The target was a bacterial protein annotated as containing a C-terminal domain of the GreA/GreB transcription elongation factor type. Its binding site was a largely helical surface, where alanines and leucines lay among polar and charged residues, bordered by strands and loops.

Target sequence: MCKAQLLQRWRTHLESKRDALLNEQAAARSATRVDGGHRPENRGERAAVTSQGYLAEALASRTDDLDAAIQQLDAVGAGPRERVSLGALVVVEDENGRESRFLLLPGGDASHLDSARGPVRVLSPSSPIAAALMGLDELESAEFIRGDHLVEWTIQEVL

The starting design was a 65-residue minibinder with two helices: HEESEEEQEEKYEKALKDYERAKFIFEFFKSIVKAGKPTKADLTKLIVSAQLFIGTLEDVINFYN

Backbone model:
């Protein structure tokens, strides 16, 4: 599967998340005791109104963040990368010869996309793995300390 | 590198704050259902708040990847 197809599948993934979130907003809104002119009369009622407001605000904020990620993704080109950067497909190999595949994209959440060469984890550029690999070329290595042991990855490909 | 240490810390703190707020919202609606006689609206808000809570927790976890 080529990188352009992976980017399109990621866009579909983010759109599905946004649609689910919009459905959650609609469900929460229809379930809310709409208080048009109603004022809460007791402590329990005030807490419920406040919590409903927090829920609505949190859902809207997450929707806005997701829309921003989708817009950023639309600006990401499928063109080849020489260094690990936004839009790069990165193949690393650990000390035991095991390969891992990362795709650095807006809205990355560590979920996988299937590819002919195996699963590809989609990472945000802000993730520790992406930050450790950022800017590296083929054959360069990054070390990542996990607990008290060292994980070393060597870049095999940057696409 | 693309982000400063301060910028990464700010993003982590925001994710933590969002998680804590989502946890509070979820626990509130859970308490309503636990008190008995929940309405369909109460159950719906519990479900939606649980989905939000899980999402914000996943965001926090991603800072450890």
């Amino acid at each position: 599967m080529c990188k352009a197809q992976l980017l399109q599948r990621w866009r579909t993934h983010l759109e599905s998340k946004r649609d689910a979130l919009l459905n959650e907003q609609a469900a929460a809104r229809s379930a809310t005791r709409v208080d048009g002119g109603h004022r809460p009369e007791n402590r329990g009622e005030r807490a419920a109104v406040t919590s409903q407001g927090y829920l609505a605000e949190a859902l809207a904020s997450r929707t806005d963040d997701l829309d921003a990620a989708i817009q950023q993704l639309d600006a990401v080109g499928a063109g080849p990368r020489e260094r690990v950067s936004l839009g790069a497909l990165v193949v690393v190999e650990d000390e035991n010869g095991r390969e891992s595949r990362f795709l650095l994209l807006p809205g990355g959440d560590a979920s996988h996309l299937d590819s002919a060469r195996g699963p590809v984890r989609v990472l945000s550029p802000s993730s520790p793995i992406a930050a450790a690999l950022m800017g590296l070329d083929e054959l360069e290595s990054a070390e990542f300390i996990r607990g008290d042991h060292l994980v070393e990855w060597t870049i095999q490909e940057v696409l | 590198h693309e982000e400063s240490e301060e910028e990464q810390e700010e993003k982590y703190e925001k994710a933590l704050k969002d998680y804590e707020r989502a946890k509070f919202i979820f626990e509130f609606f859970k308490s309503i259902v636990k008190a008995g006689k929940p309405t369909k609206a109460d159950l719906t808000k519990l479900i939606v708040s649980a989905q939000l809570f899980i999402g914000t927790l996943e965001d926090v976890i991603n800072f450890y990847n």

Nothing was measured experimentally; all structures and outcomes here are computational predictions.

In the starting model, the binder's first helix laid Phe24, Ile25, Phe28 and Phe29 along the target from Ala47 to Leu55. Its second helix set Val48 and Leu52 against target Leu59 and nearby residues. Salt bridges joined binder Lys14, Arg21 and Asp59 to target Asp65, Glu57 and Arg62, respectively. Each trial mutated the best design so far, called the parent, and was judged against it.

The first trial put phenylalanine in place of Lys45, in the second helix, and predicted affinity fell sharply. The lysine had rested against target Ala31 and Gln52, hydrogen bonding to the latter. A phenyl ring cannot make that bond, which may have mattered, but the variant could not be placed reliably on the target and the cause remained uncertain.

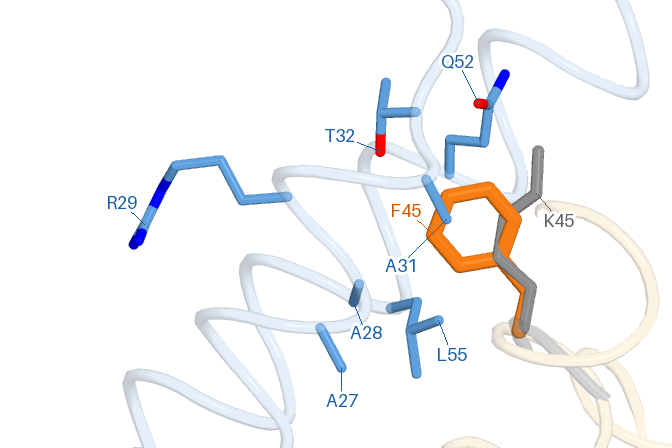
Phenylalanine (orange) in place of Lys45 (gray), overlaid on the parent's pose, with target residues including Ala31 and Gln52 in blue. Here and below, any dashes link polar atoms that lie close in one sampled model; some don't hold up in repeat predictions, and the text doesn't count them.

Valine in place of Thr56, also in the second helix, was predicted to be deleterious. The threonine had only grazed target Arg62, yet exchanging its hydroxyl for a methyl group left the binding mode in doubt. So slight a contact did not explain the loss.

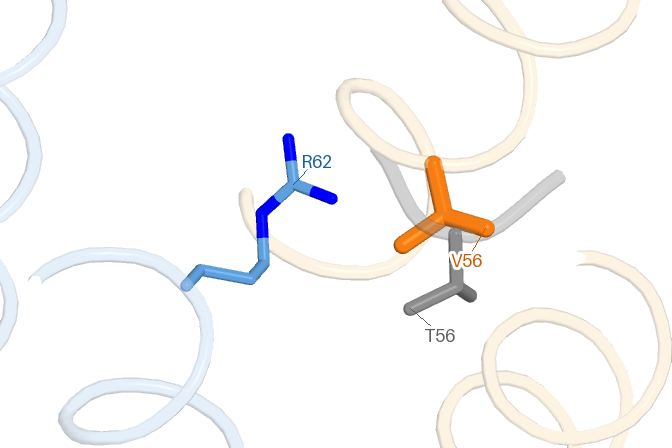
Valine in place of Thr56, beside target Arg62.

Glutamate in place of Phe28, in the first helix, was predicted to be severely damaging. The ring had covered target Ala47, Ala48 and Ser51, and no dependable complex emerged without it. These small residues offered a surface for packing but no positive charge, so a carboxylate would probably shed water there for little return.

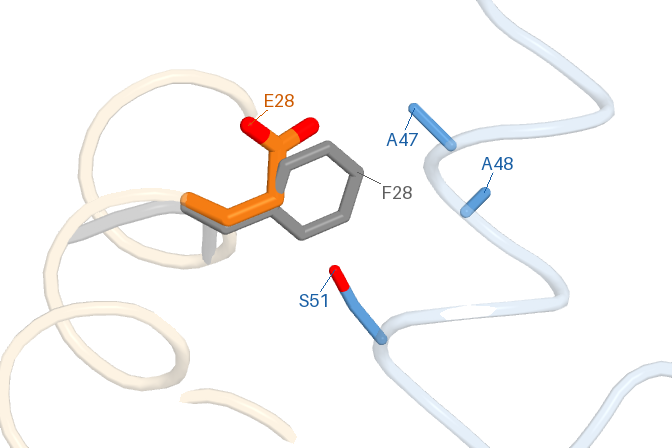
Glutamate in place of Phe28, overlaid on the parent's pose near target Ala47, Ala48 and Ser51.

With leucine in place of Ala41, early in the second helix, predicted affinity dropped steeply. The alanine had sat against target Ala31, whereas the variant had no well-defined position. Two facing alanines let helices approach closely, and leucine may have been too bulky for the gap.

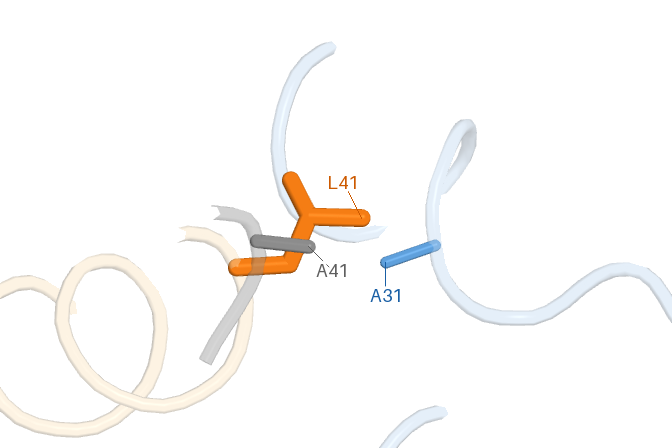
Leucine in place of Ala41, with target Ala31.

Glutamine in place of Tyr64, at the end of the second helix, was predicted to be damaging. The tyrosine had made only a glancing contact with target Pro128, and the variant's placement was uncertain. The contacts gave no clear reason for the result.

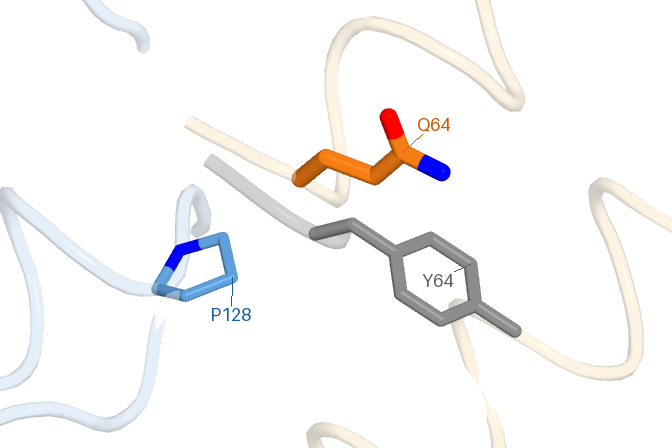
Glutamine in place of Tyr64, near target Pro128.

Serine in place of Gln51, midway along the second helix, was predicted to be beneficial. Where glutamine had simply leaned on target Glu24, serine formed a hydrogen bond to it. Binder Asn62 also gained a hydrogen bond to the backbone of target Asp109. A short hydroxyl side chain can engage a carboxylate while giving up little flexibility, which plausibly helped. This variant became the parent.

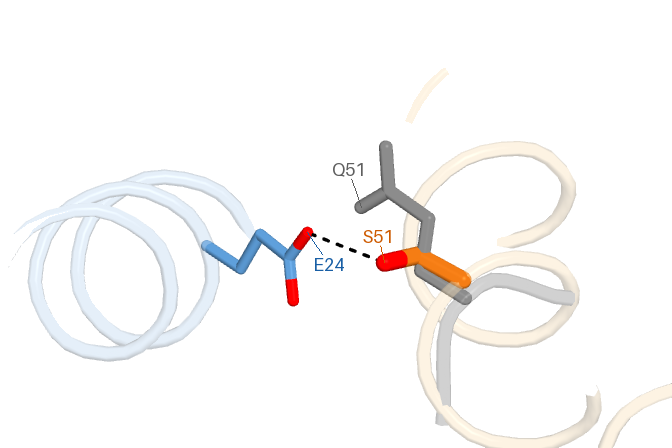
Serine in place of Gln51, with target Glu24.

The next trial put aspartate in place of Phe28, and predicted affinity fell far below the parent's. The ring's packing on target Ala47, Ala48 and Ser51 gave way to an unreliable model, as it had with glutamate. Neither acid appeared able to replace a broad nonpolar face.

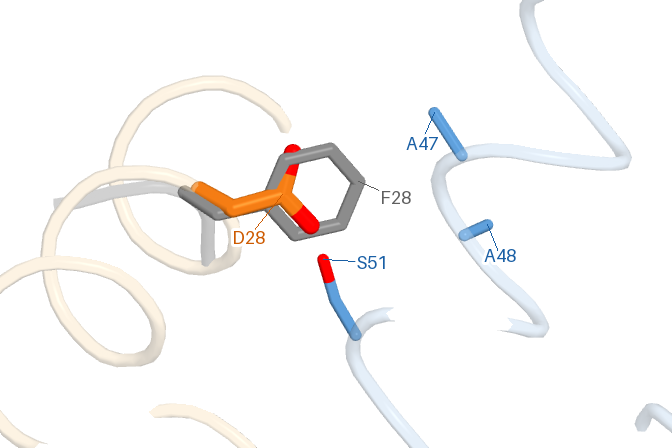
Aspartate in place of Phe28, overlaid on the parent's pose beside target Ala47, Ala48 and Ser51.

Glutamine in place of Asn65, the binder's C-terminal residue, raised predicted affinity. In this parent, the asparagine only brushed the target around Ala110, Arg121 and Ile129. Glutamine packed against Ala110, hydrogen bonded to Arg121 and made a backbone-to-backbone hydrogen bond with Ile129. Elsewhere, binder Glu3 gained a hydrogen bond to target Ser126. The extra methylene probably gave the amide the reach to seat the end of the chain. The mutation was carried forward alongside binder Ser51.

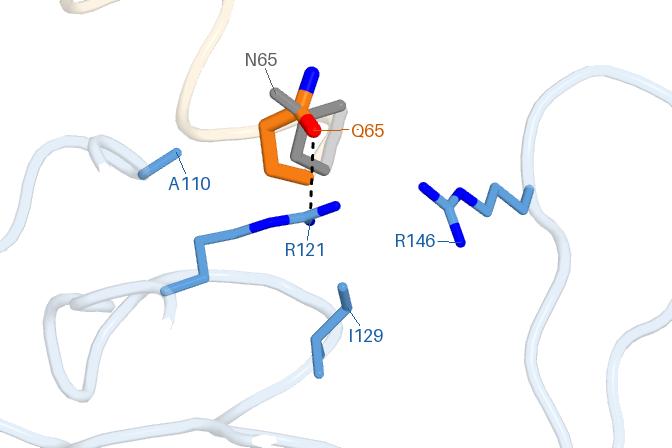
Glutamine in place of Asn65, among target Ala110, Arg121, Ile129 and Arg146.

Tyrosine in place of Phe29, in the first helix, was predicted to be deleterious. Phenylalanine had lain against target Ser51 and Gln52. Tyrosine kept the former contact but traded packing on Gln52 for a hydrogen bond to its backbone, and the bond from binder Glu3 to target Ser126 disappeared. The new hydrogen bond apparently did not repay those losses.

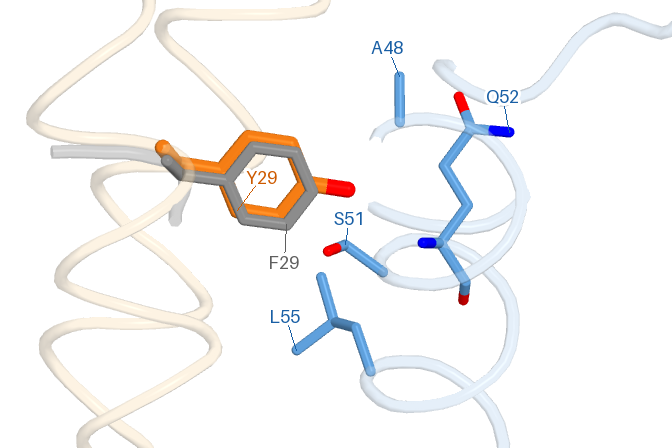
Tyrosine in place of Phe29, with target Ala48, Ser51, Gln52 and Leu55.

Serine in place of Ala41 was predicted to be neutral. It preserved the packing on target Ala31 and added hydrogen bonds to that residue's backbone and to target Asp35. A close approach of like charges, binder Asp18 and target Asp65, also went away. Serine seemed small enough to fit where leucine had not, although the cost of removing water from its hydroxyl may have offset the gains. The parent was retained.

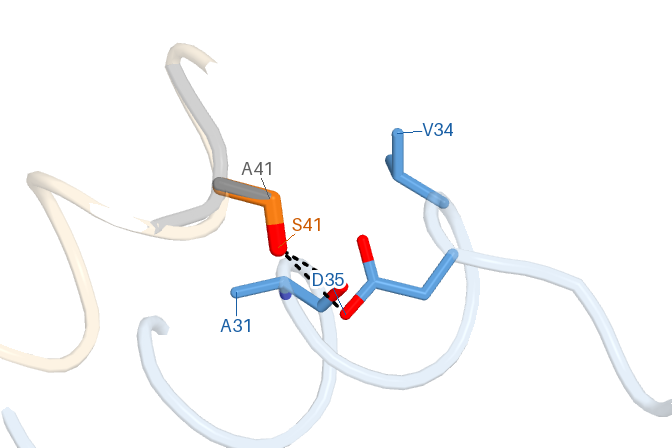
Serine in place of Ala41, near target Ala31, Val34 and Asp35.

Alanine in place of Ser49, in the second helix, brought a large fall in predicted affinity. Both residues merely skimmed target Leu55, so the direct contact did not account for it. Hydrogen bonds were lost elsewhere, from binder Glu3 and Lys45 to target Ser126 and Gln52, respectively, suggesting an indirect effect on how the binder sat.

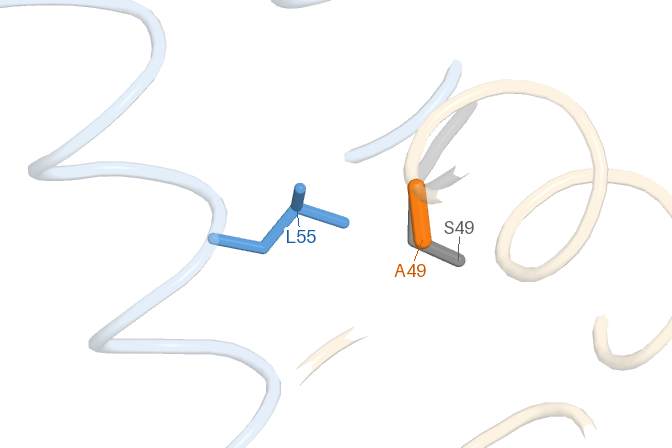
Alanine in place of Ser49, beside target Leu55.

Isoleucine in place of Phe28 was predicted to be strongly deleterious. It still reached target Ser51 but no longer covered Ala47 and Ala48. Binder Ile32 now met target Ala48 and binder Lys45 met target Leu55, while binder Arg21 lost its salt bridge to target Glu57 and binder Glu3 its bond to target Ser126. Hydrophobicity alone seemed insufficient, perhaps because a branched side chain could not spread over this patch as a flat ring did.

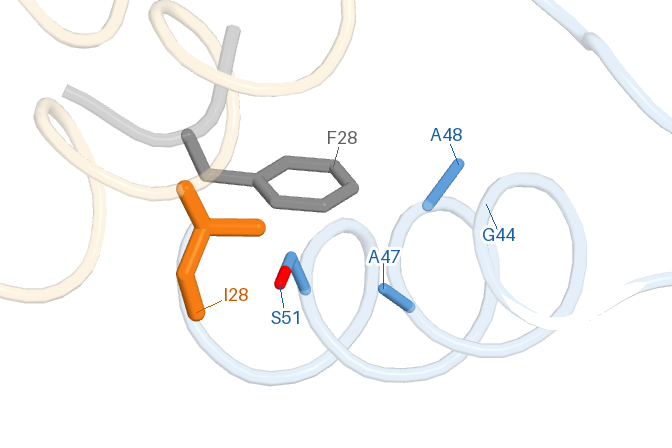
Isoleucine in place of Phe28, with target Gly44, Ala47, Ala48 and Ser51.

With leucine in place of Phe29, predicted affinity declined sharply. The ring's packing against target Ser51 and Gln52 dwindled to a faint contact with Ser51. Neighboring binder Phe28 lost its contact with target Ala48, and binder Glu3 and Lys45 lost their hydrogen bonds to target Ser126 and Gln52. Since tyrosine had cost less, an aromatic ring here probably helped to support the surrounding interface.

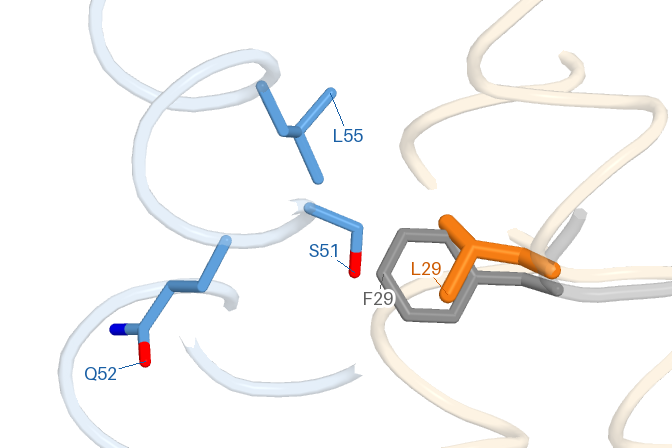
Leucine in place of Phe29, near target Ser51, Gln52 and Leu55.

Alanine in place of Gly55, in the second helix, was predicted to be damaging. Each residue lay just within reach of target Arg62. Alanine usually stabilizes a helix better than glycine, and the unchanged contacts left this outcome unexplained.

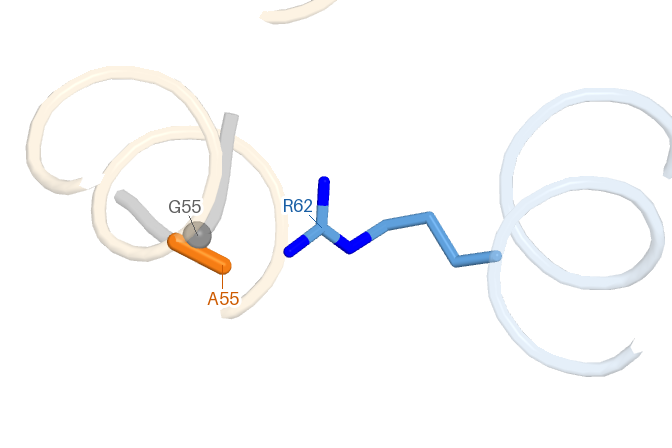
Alanine in place of Gly55, beside target Arg62.

Glycine in place of Asp59, one turn farther along, lowered predicted affinity greatly. The aspartate had formed a salt bridge with target Arg62, and the variant found no convincing position on the target. Losing the charge pair was a likely cause, although glycine may also have loosened the helix.

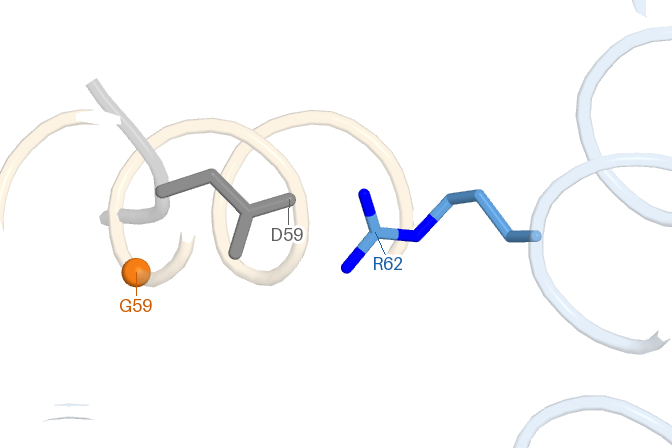
Glycine in place of Asp59, overlaid on the parent's pose near target Arg62.

Leucine in place of Glu2, in the N-terminal loop, was predicted to be tolerated, with essentially no change. Either side chain rested on target Met134, suggesting that this contact depended little on charge. The parent kept its glutamate.

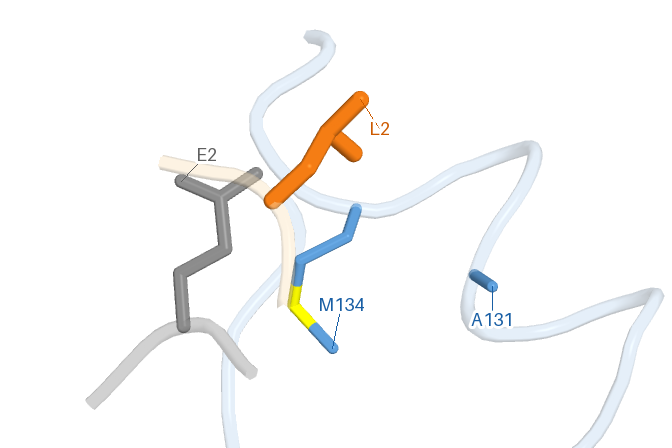
Leucine in place of Glu2, with the parent overlaid on the variant's pose near target Ala131 and Met134.

Glutamine in place of Ile25, in the first helix, was predicted to be highly deleterious. Isoleucine had nestled against target Tyr54 and Leu55, and without it the arrangement of the complex became uncertain. A polar amide was presumably a poor partner for those aromatic and aliphatic surfaces.

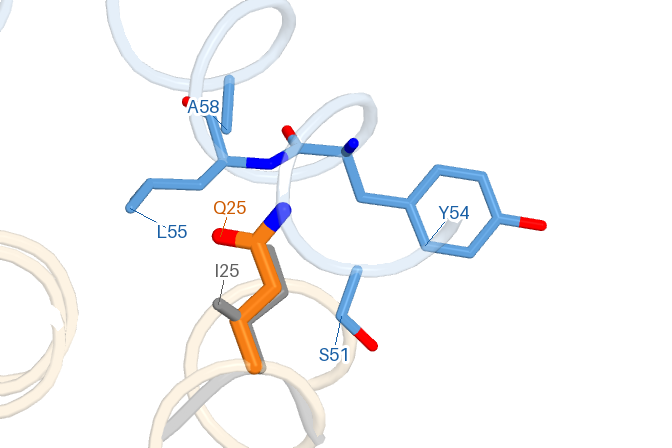
Glutamine in place of Ile25, overlaid on the parent's pose with target Ser51, Tyr54, Leu55 and Ala58.

Phenylalanine in place of Lys45 was tried again, and predicted affinity rose. In this parent, lysine touched target Ala31, hydrogen bonded to Gln52 and formed a salt bridge with Asp35. The ring gave up the polar bonds but spread across target Ala28, Ala31, Thr32 and Gln52, and this broader packing apparently outweighed them. The same mutation had been predicted to be very damaging in the starting design, which lacked only binder Ser51 and Gln65. Those changes may have secured the binder enough for the ring to settle, though their separate roles were not tested. The variant became the parent.

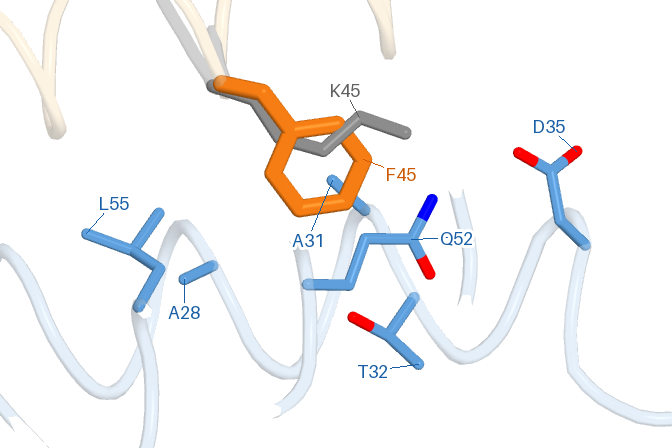
Phenylalanine in place of Lys45, among target Ala28, Ala31, Thr32, Asp35 and Gln52.

Tyrosine in place of Phe28 was predicted to be severely damaging. It retained the packing on target Ala47, Ala48 and Ser51 and added a hydrogen bond to the backbone of Ala48, so the contacts did not explain the fall. One possibility was a penalty for partly burying the hydroxyl. The mutation was discarded.

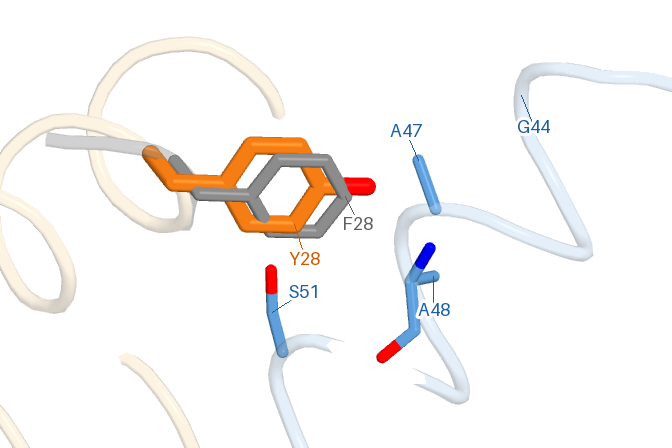
Tyrosine in place of Phe28, with target Gly44, Ala47, Ala48 and Ser51.

The best design thus carried phenylalanine in place of Lys45, serine in place of Gln51 and glutamine in place of Asn65. Its interface was modelled with confidence, and its predicted affinity was far above that of the starting design.

Final sequence: HEESEEEQEEKYEKALKDYERAKFIFEFFKSIVKAGKPTKADLTFLIVSASLFIGTLEDVINFYQ

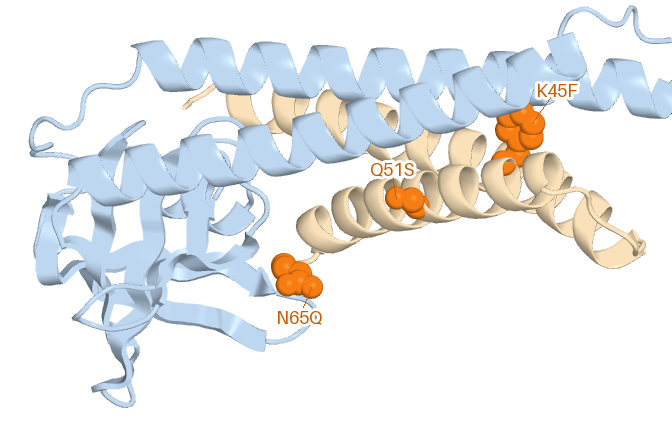
The final complex, with the target in pale blue, the binder in pale orange and the side chains of binder Phe45, Ser51 and Gln65 as orange spheres.

Against this target, the predictions favored a nonpolar core with polar anchors around it. On the binder's first helix, that meant isoleucine at position 25 against target Tyr54 and Leu55, and phenylalanines at 28 and 29 over the stretch from target Ala47 to Gln52. On the second helix, they favored a small residue at 41 facing target Ala31, serine at 51 bonding to target Glu24, and aspartate at 59 pairing with target Arg62. Glutamine at 65 anchored the terminus to target Arg121, and phenylalanine at 45 was advantageous near target Ala28 and Thr32 once binder Ser51 and Gln65 were present.

The predictions disfavored acids at binder position 28, aliphatic side chains or tyrosine at 28 and 29, an amide at 25, bulk at 41 and glycine at 59. They also favored keeping binder Ser49, Gly55, Thr56 and Tyr64 over the replacements tried, despite their slight contacts. Over the target's small helical residues, a well-fitted phenyl ring appeared to be worth more than an added hydrogen bond.